A tryptophan on one of the target's helices lies against a cluster of side chains from the binder's strands. The target is a polymerase nucleotidyl transferase domain-containing protein from Thermoproteaceae, and its partner is a 92-residue minibinder. All structures and binding effects here are computed, not measured, and may be mistaken.

Target sequence: MCLQYLLARRRVLENWREYVEALCAVAKALLGKARVIVFGSVARGDWAPDSDIDVLIVSPNAPDDPWKRAEISLTLKDAAGEASSVLELHIVTPRQYEDWYKKFIDAEVKIC

Starting binder: MEEYRAIFPSPSDDPDFSTYVDAHIREEDGRYQIAAERVLLPKGVEPTPETVRRGGYAGMVRAELTRAEAERLRADEAALARFAEDLLRENR

The two are predicted to dock like this:
């Protein structure tokens, strides 16, 4: 039933770095300063076909407004093409990264 | 400019975080819109407007609503929760 969906997701997950690297220029264009970091099962290397690619977009210009965050997320996902449905984007400030994510992340890969 | 907000739990397998959906409905110049986000809070932290504001964010969606949809969703939080979860699932 969902074989084509799982195969497409597997292809994206197997090539995750290239898809995430493509977000770097777009994130910097949208936010100015931005770091792109992968964490979660992909960073650990133990992902499954139903896994997401957890991506942190860390920027001092990350908006506090949920409407603006949603707008940025949509633009990044649009740029991601077929990887869009596999990406789980976290648009955060450096303070949110230091105070919440960094304390709980067990593995991360800095992309840019 | 009138905004309605609801925060409700979302299923999660994460050992360190509880997941919530923070949904906003607004009317602006005769247009109705919804924005919804999955919010991550450490287990044991109550989901309030203040804690959610300082939480982690994952999964973001925005969509247009008809007037009838907006009125229905503002009147029925269970319907809003289902609608927001479906949007987050379908658009991601």

That tryptophan is target Trp67, met by binder His24, Arg26, Gln33 and Ala35. Every edit is on the binder, and each variant is compared with the baseline, the best design so far.

The complex bearing p.Thr19Ile and p.Ile34Ala is predicted to be about as tight as the starting one. Before and after, binder position 19 has no lasting target contact and position 34 only grazes target Trp67, suggesting that neither contributes much. The baseline stays.

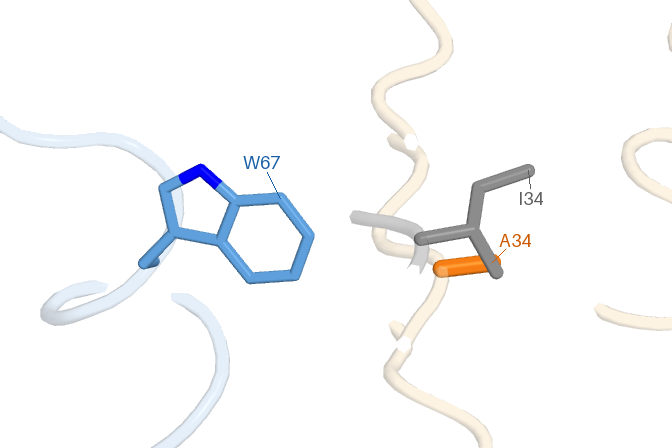
The p.Ile34Ala edit beside target Trp67, with the old side chain gray, the new one orange and the target blue. Dashes in these pictures mark polar contacts in a single prediction; a bond that most other predictions lack is treated as absent in the text.

Predicted binding after p.Gly59Ala is essentially unchanged, so glycine stays. A backbone hydrogen bond to target Glu88 gives way to one with the backbone of target Leu89. This loop position seems to work through its main chain, with room for a methyl group.

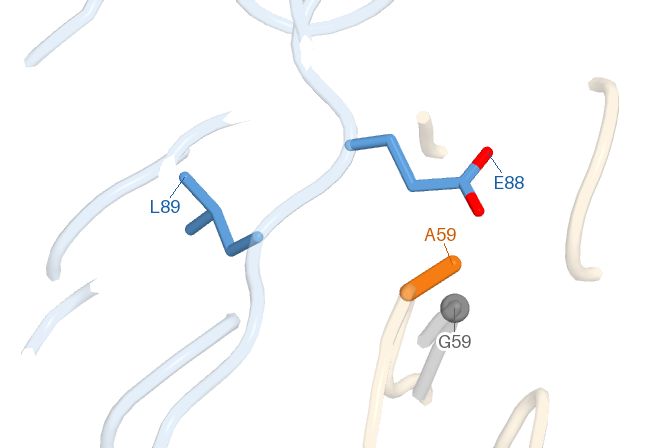
The p.Gly59Ala edit with target Glu88 and Leu89.

Carrying p.Glu37Lys, p.Tyr57Ser and p.Val61Trp, the binder is expected to bind far worse than the baseline. It cannot be placed reliably. In the baseline, binder Glu37 forms a salt bridge with target Arg69, binder Tyr57 rests against target Arg69 and Gln96, and binder Val61 skims target Ala70. Lysine could repel the arginine and serine could forfeit packing, but no edit is tested alone.

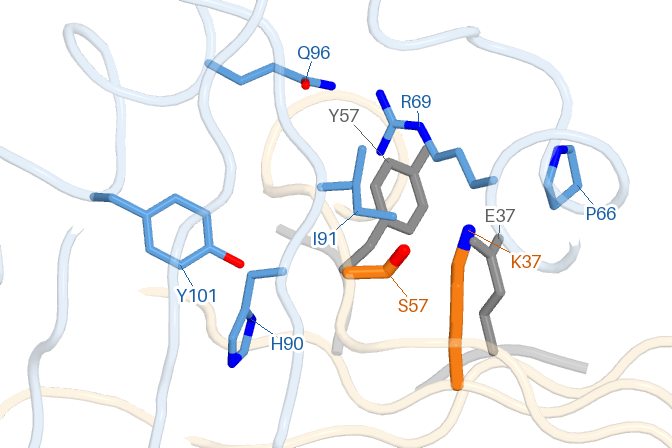
The p.Tyr57Ser and p.Glu37Lys edits with target Arg69, His90, Gln96 and Tyr101.

Putting p.Phe17Met, p.Ile34Tyr and p.Arg92Trp on the binder sends predicted binding down. The pose becomes uncertain. Methionine replaces a ring that packs against target Phe104, while bulky aromatics arrive at two positions that hardly reach the target. Lost packing or crowding might be responsible.

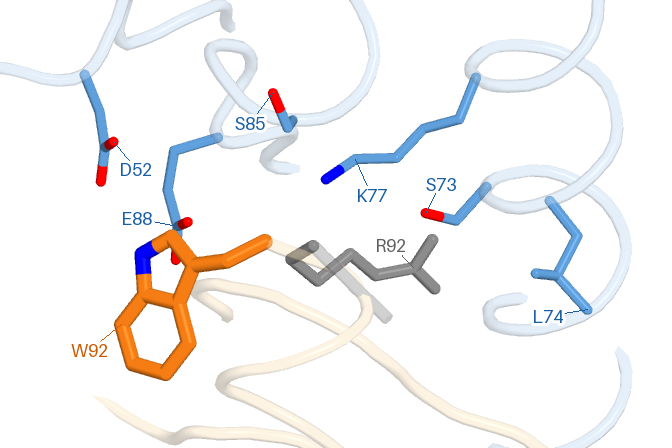
The p.Arg92Trp edit, laid onto the earlier pose, near target Asp52, Leu74, Lys77 and Ser85.

With p.Asp14Arg, the binder ranks above the baseline in predicted binding. The aspartate has no stable partner on the target, whereas arginine reaches from this loop to form a salt bridge with target Asp54, a plausible source of the gain. Binder Arg62 also shifts its packing from target Trp67 to Ala70. This variant becomes the baseline.

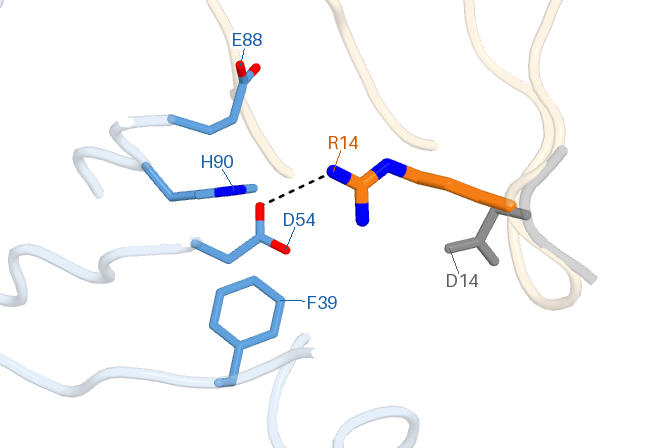
The p.Asp14Arg edit with target Phe39, Asp54, Glu88 and His90.

The complex bearing p.His24Glu, p.Ile34Ala, p.Leu40Pro and p.Arg53Ala is predicted to be far looser than the baseline's. No dependable pose emerges. The edits remove a histidine lying against target Pro66 and Trp67 and an arginine paired with target Asp64. Proline, lacking an amide hydrogen, may also disrupt the binder strand at position 40.

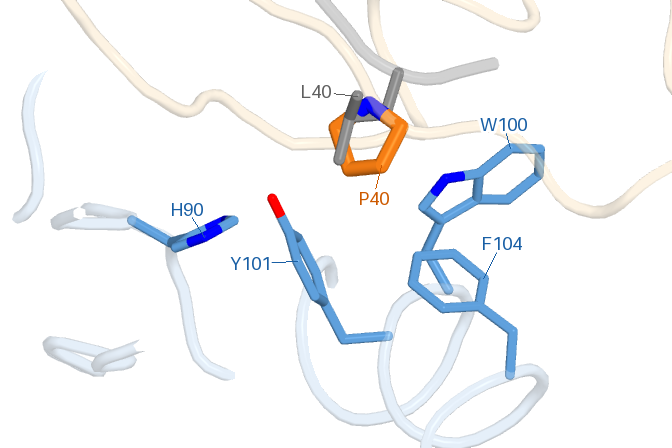
The p.Leu40Pro edit with target His90, Trp100, Tyr101 and Phe104.

Modelled binding after p.Phe17Ile, p.Leu41Gly, p.Arg54Gly and p.Tyr57Val is about the same, and the baseline stands. Binder position 17 keeps target Phe104 but loses Trp100, while binder positions 41 and 54 remain marginal. Valine gives up the tyrosine's packing on target Arg69 and its hydrogen bonds. New contacts from binder Leu40 to target Phe39, His90 and Trp100 may compensate.

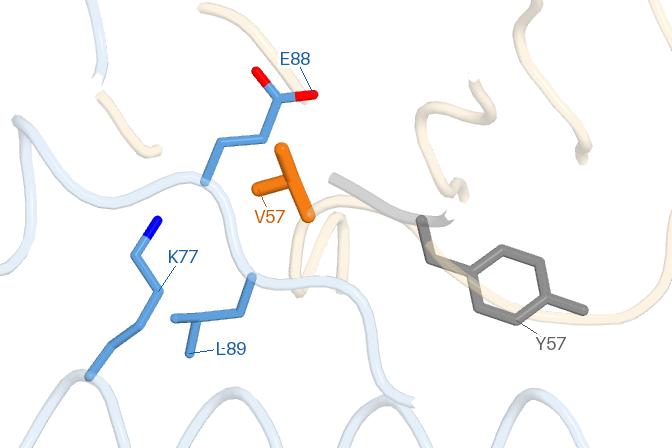
The p.Tyr57Val edit, with the old binder laid onto the new pose, near target Lys77, Glu88 and Leu89.

Carrying p.Asp16Asn, p.Phe17Tyr, p.Arg54Pro and p.Tyr57Leu, the binder is expected to bind worse than the baseline. Binder Leu57 preserves the tyrosine's contacts, and binder Pro54 takes over from Gly55 in hydrogen bonding to target Gln96. However, binder positions 16 and 17 let go of target Phe104 and Trp100, respectively, so thinner coverage of this aromatic patch may be the cost.

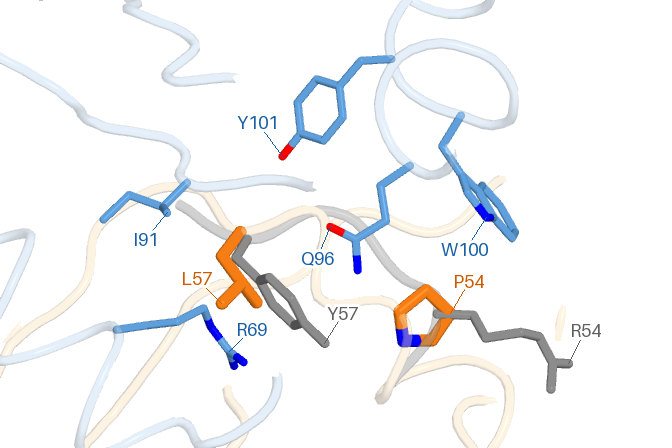
The p.Tyr57Leu and p.Arg54Pro edits with target Arg69, Gln96, Trp100 and Tyr101.

Putting p.Glu3Tyr, p.Asp16Ser, p.Gly55Val and p.Met60Pro on the binder sends predicted binding up. Binder Pro60 keeps methionine's packing against target Arg69, Ala70 and Ser73, loses Ile91, and adds a backbone hydrogen bond to Ser73. Binder Val55 adds packing on target Trp100, while binder positions 3 and 16 lose their contacts. Proline may stiffen its loop usefully, though its share is unknown. All four edits carry forward.

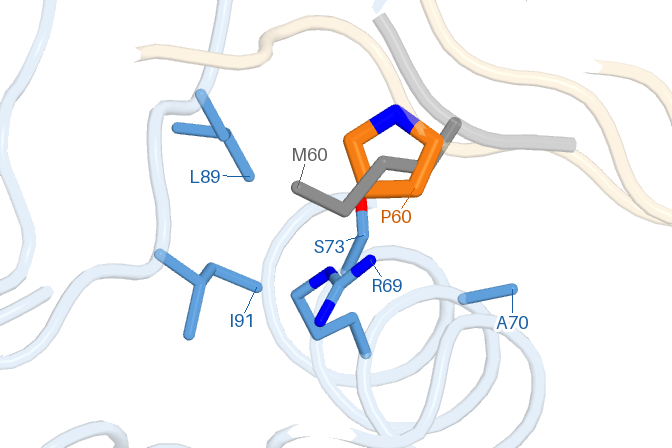
The p.Met60Pro edit with target Arg69, Ala70, Ser73 and Ile91.

With p.Arg26Lys and p.Arg92Lys, the binder is predicted to rank alongside the baseline. Binder Lys26 still lies against target Trp67, and binder Lys92 still pairs with target Asp52. A long, positive side chain apparently serves at either position. The arginines stay.

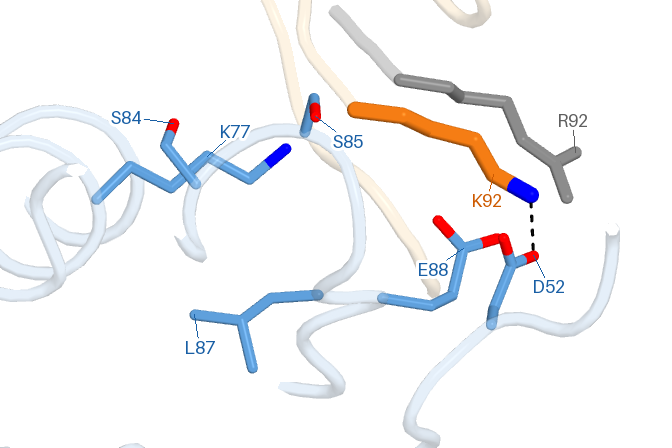
The p.Arg92Lys edit with target Asp52, Lys77 and Ser84.

The complex bearing p.Arg14Glu, p.Ser16Arg and p.Val55Gly is predicted to be tighter than the baseline's. Unlike serine, binder Arg16 packs against target Phe104 and hydrogen bonds to its backbone, which may explain the gain. Binder Arg14 has already lost its salt bridge in the baseline, so replacing it probably costs little. Binder Gly55 keeps the bond to target Gln96 but gives up Trp100, which binder Leu40 now meets. All three edits are kept.

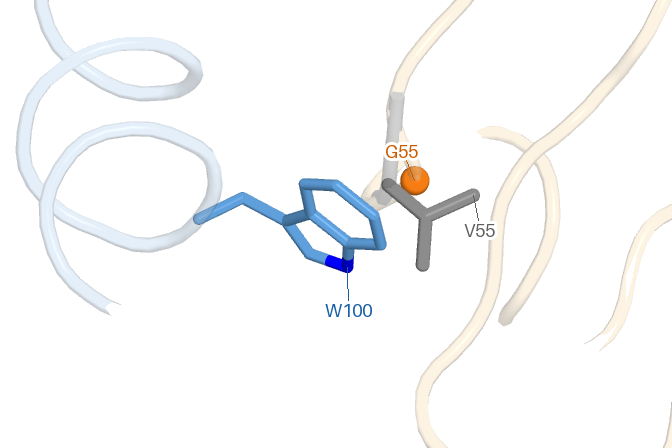
The p.Val55Gly edit beside target Trp100.

Computed binding after p.Glu37Asn, p.Tyr57Phe, p.Gly59Glu and p.Arg92Gln is sharply reduced. With no trustworthy pose, only the old contacts offer clues. Asparagine cannot sustain the salt bridge to target Arg69, and glutamate adds bulk and negative charge where the binder backbone meets target Leu89, next to Glu88. The tyrosine's hydroxyl and the terminal arginine's charge also disappear, so the cause stays open.

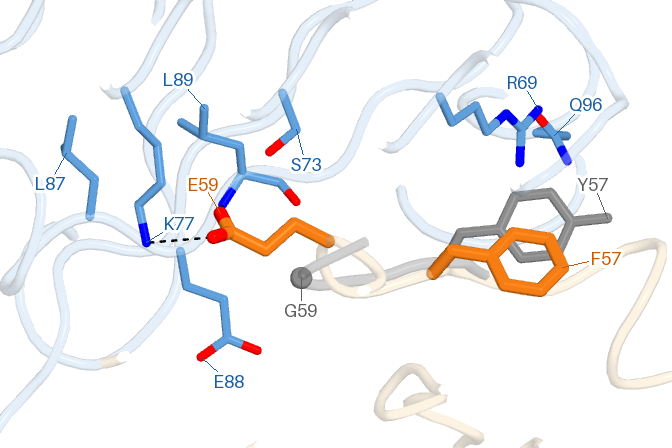
The p.Tyr57Phe and p.Gly59Glu edits with target Arg69, Glu88, Leu89 and Gln96.

Carrying p.Arg26Phe and p.Pro42Trp, the binder is expected to bind far worse than the baseline. Its placement is unresolved. In the baseline, binder Arg26 leans on target Trp67, and binder Pro42 fits against target Trp100 and Phe104. Aromatic partners do not guarantee room for more rings, and losing proline may also loosen its loop.

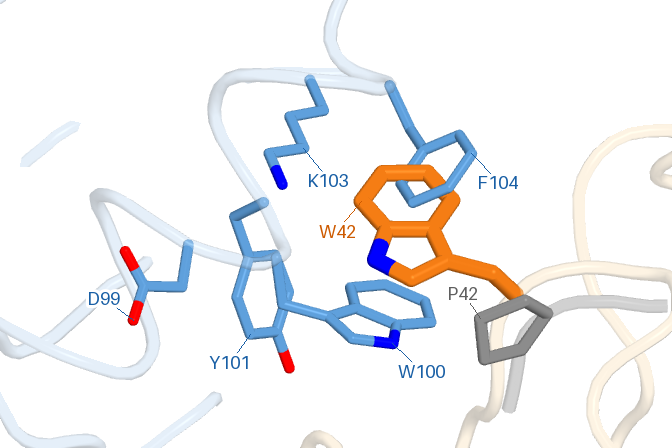
The p.Pro42Trp edit, laid onto the earlier pose, near target Trp100, Lys103 and Phe104.

Putting p.Tyr3Glu and p.Glu28Arg on the binder raises predicted binding. Restored on the binder's first strand, Glu3 packs against target Trp67 and hydrogen bonds to it, where tyrosine makes no lasting contact. Binder position 28 has no steady target partner either way. A carboxylate suits the indole NH, making glutamate the likelier contributor, though the edits are not separated. Both enter the baseline.

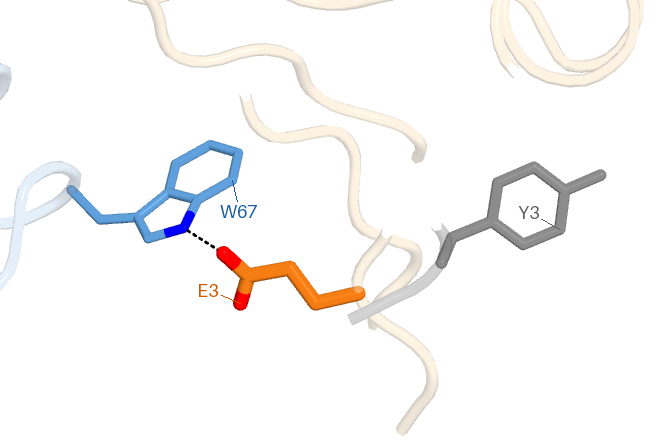
The p.Tyr3Glu edit beside target Trp67.

The complex bearing p.Arg26Trp and p.Arg62Thr is predicted to be much looser than the baseline's. No convincing pose is found. Short, neutral threonine cannot reproduce binder Arg62's salt bridge to target Glu71 and may miss its packing on Ala70. The new tryptophan could also crowd target Trp67.

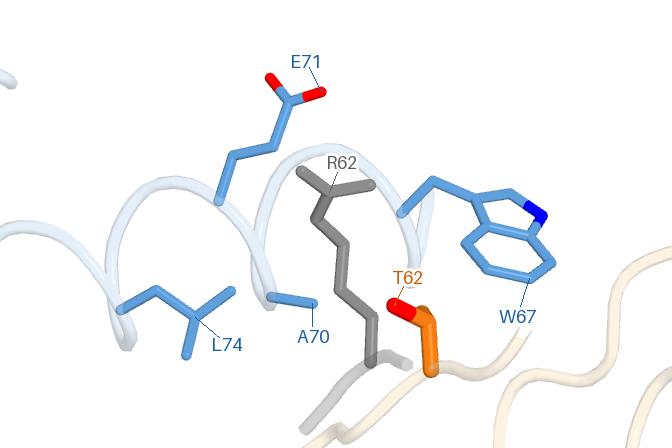
The p.Arg62Thr edit with target Trp67, Ala70, Glu71 and Leu74.

Predicted binding after p.Arg26Asn, p.Ile34Val, p.Arg62Lys and p.Arg92Thr falls steeply. The pose is again unreliable. Asparagine may be too short to cover target Trp67, and threonine lacks the charge to pair with target Asp52. Lysine keeps a positive charge for target Glu71, though perhaps in a poorer geometry, while binder position 34 has little contact to lose.

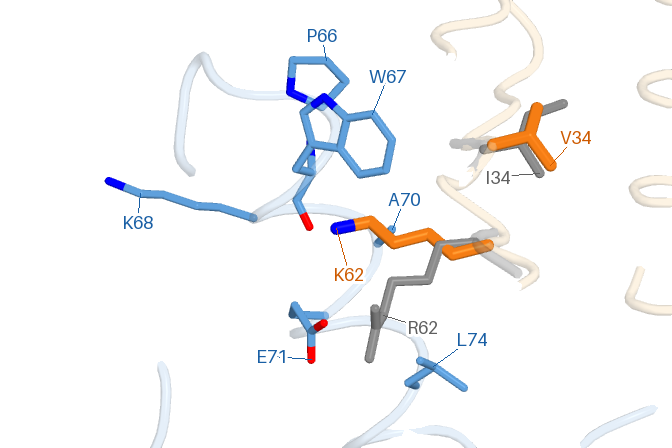
The p.Arg62Lys and p.Ile34Val edits, laid onto the earlier pose, near target Trp67, Ala70 and Glu71.

The best design overall is the variant made by p.Tyr3Glu and p.Glu28Arg, with predicted binding far better than the start's and a confidently modelled interface. Its net edits are p.Asp14Glu, p.Asp16Arg, p.Glu28Arg and p.Met60Pro.

Final binder: MEEYRAIFPSPSDEPRFSTYVDAHIRERDGRYQIAAERVLLPKGVEPTPETVRRGGYAGPVRAELTRAEAERLRADEAALARFAEDLLRENR

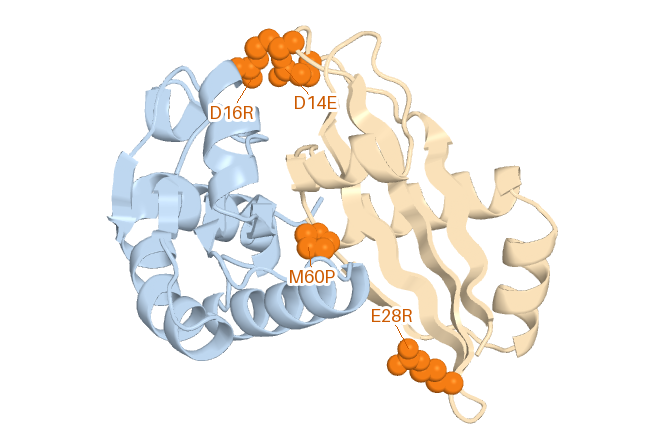
The final complex, with the target pale blue, the binder pale orange and side chains that differ from the start as orange spheres.

The predictions favor a binder that surrounds target Trp67 with Glu3, His24, Gln33, Ala35 and a long, positive side chain at position 26. They favor complementary charges, with binder Glu37 facing target Arg69, binder Arg62 facing target Glu71, and arginine or lysine at binder position 92 facing target Asp52. Target Trp100 and Phe104 are best covered by binder Arg16, Phe17, Leu40 and Pro42. Along the target strand from Glu88 to Val92, the favored binder offers backbone hydrogen bonds, a hydrophobic or aromatic side chain at 57 and a small residue at 59, followed by Pro60 against the neighboring target helix.

The warnings come from combined edits, so each is tentative. The predictions disfavor removing the binder's salt-bridging charges, putting aromatic or short side chains at position 26, adding large ones at 42 or 59, and placing proline in the strand at 40.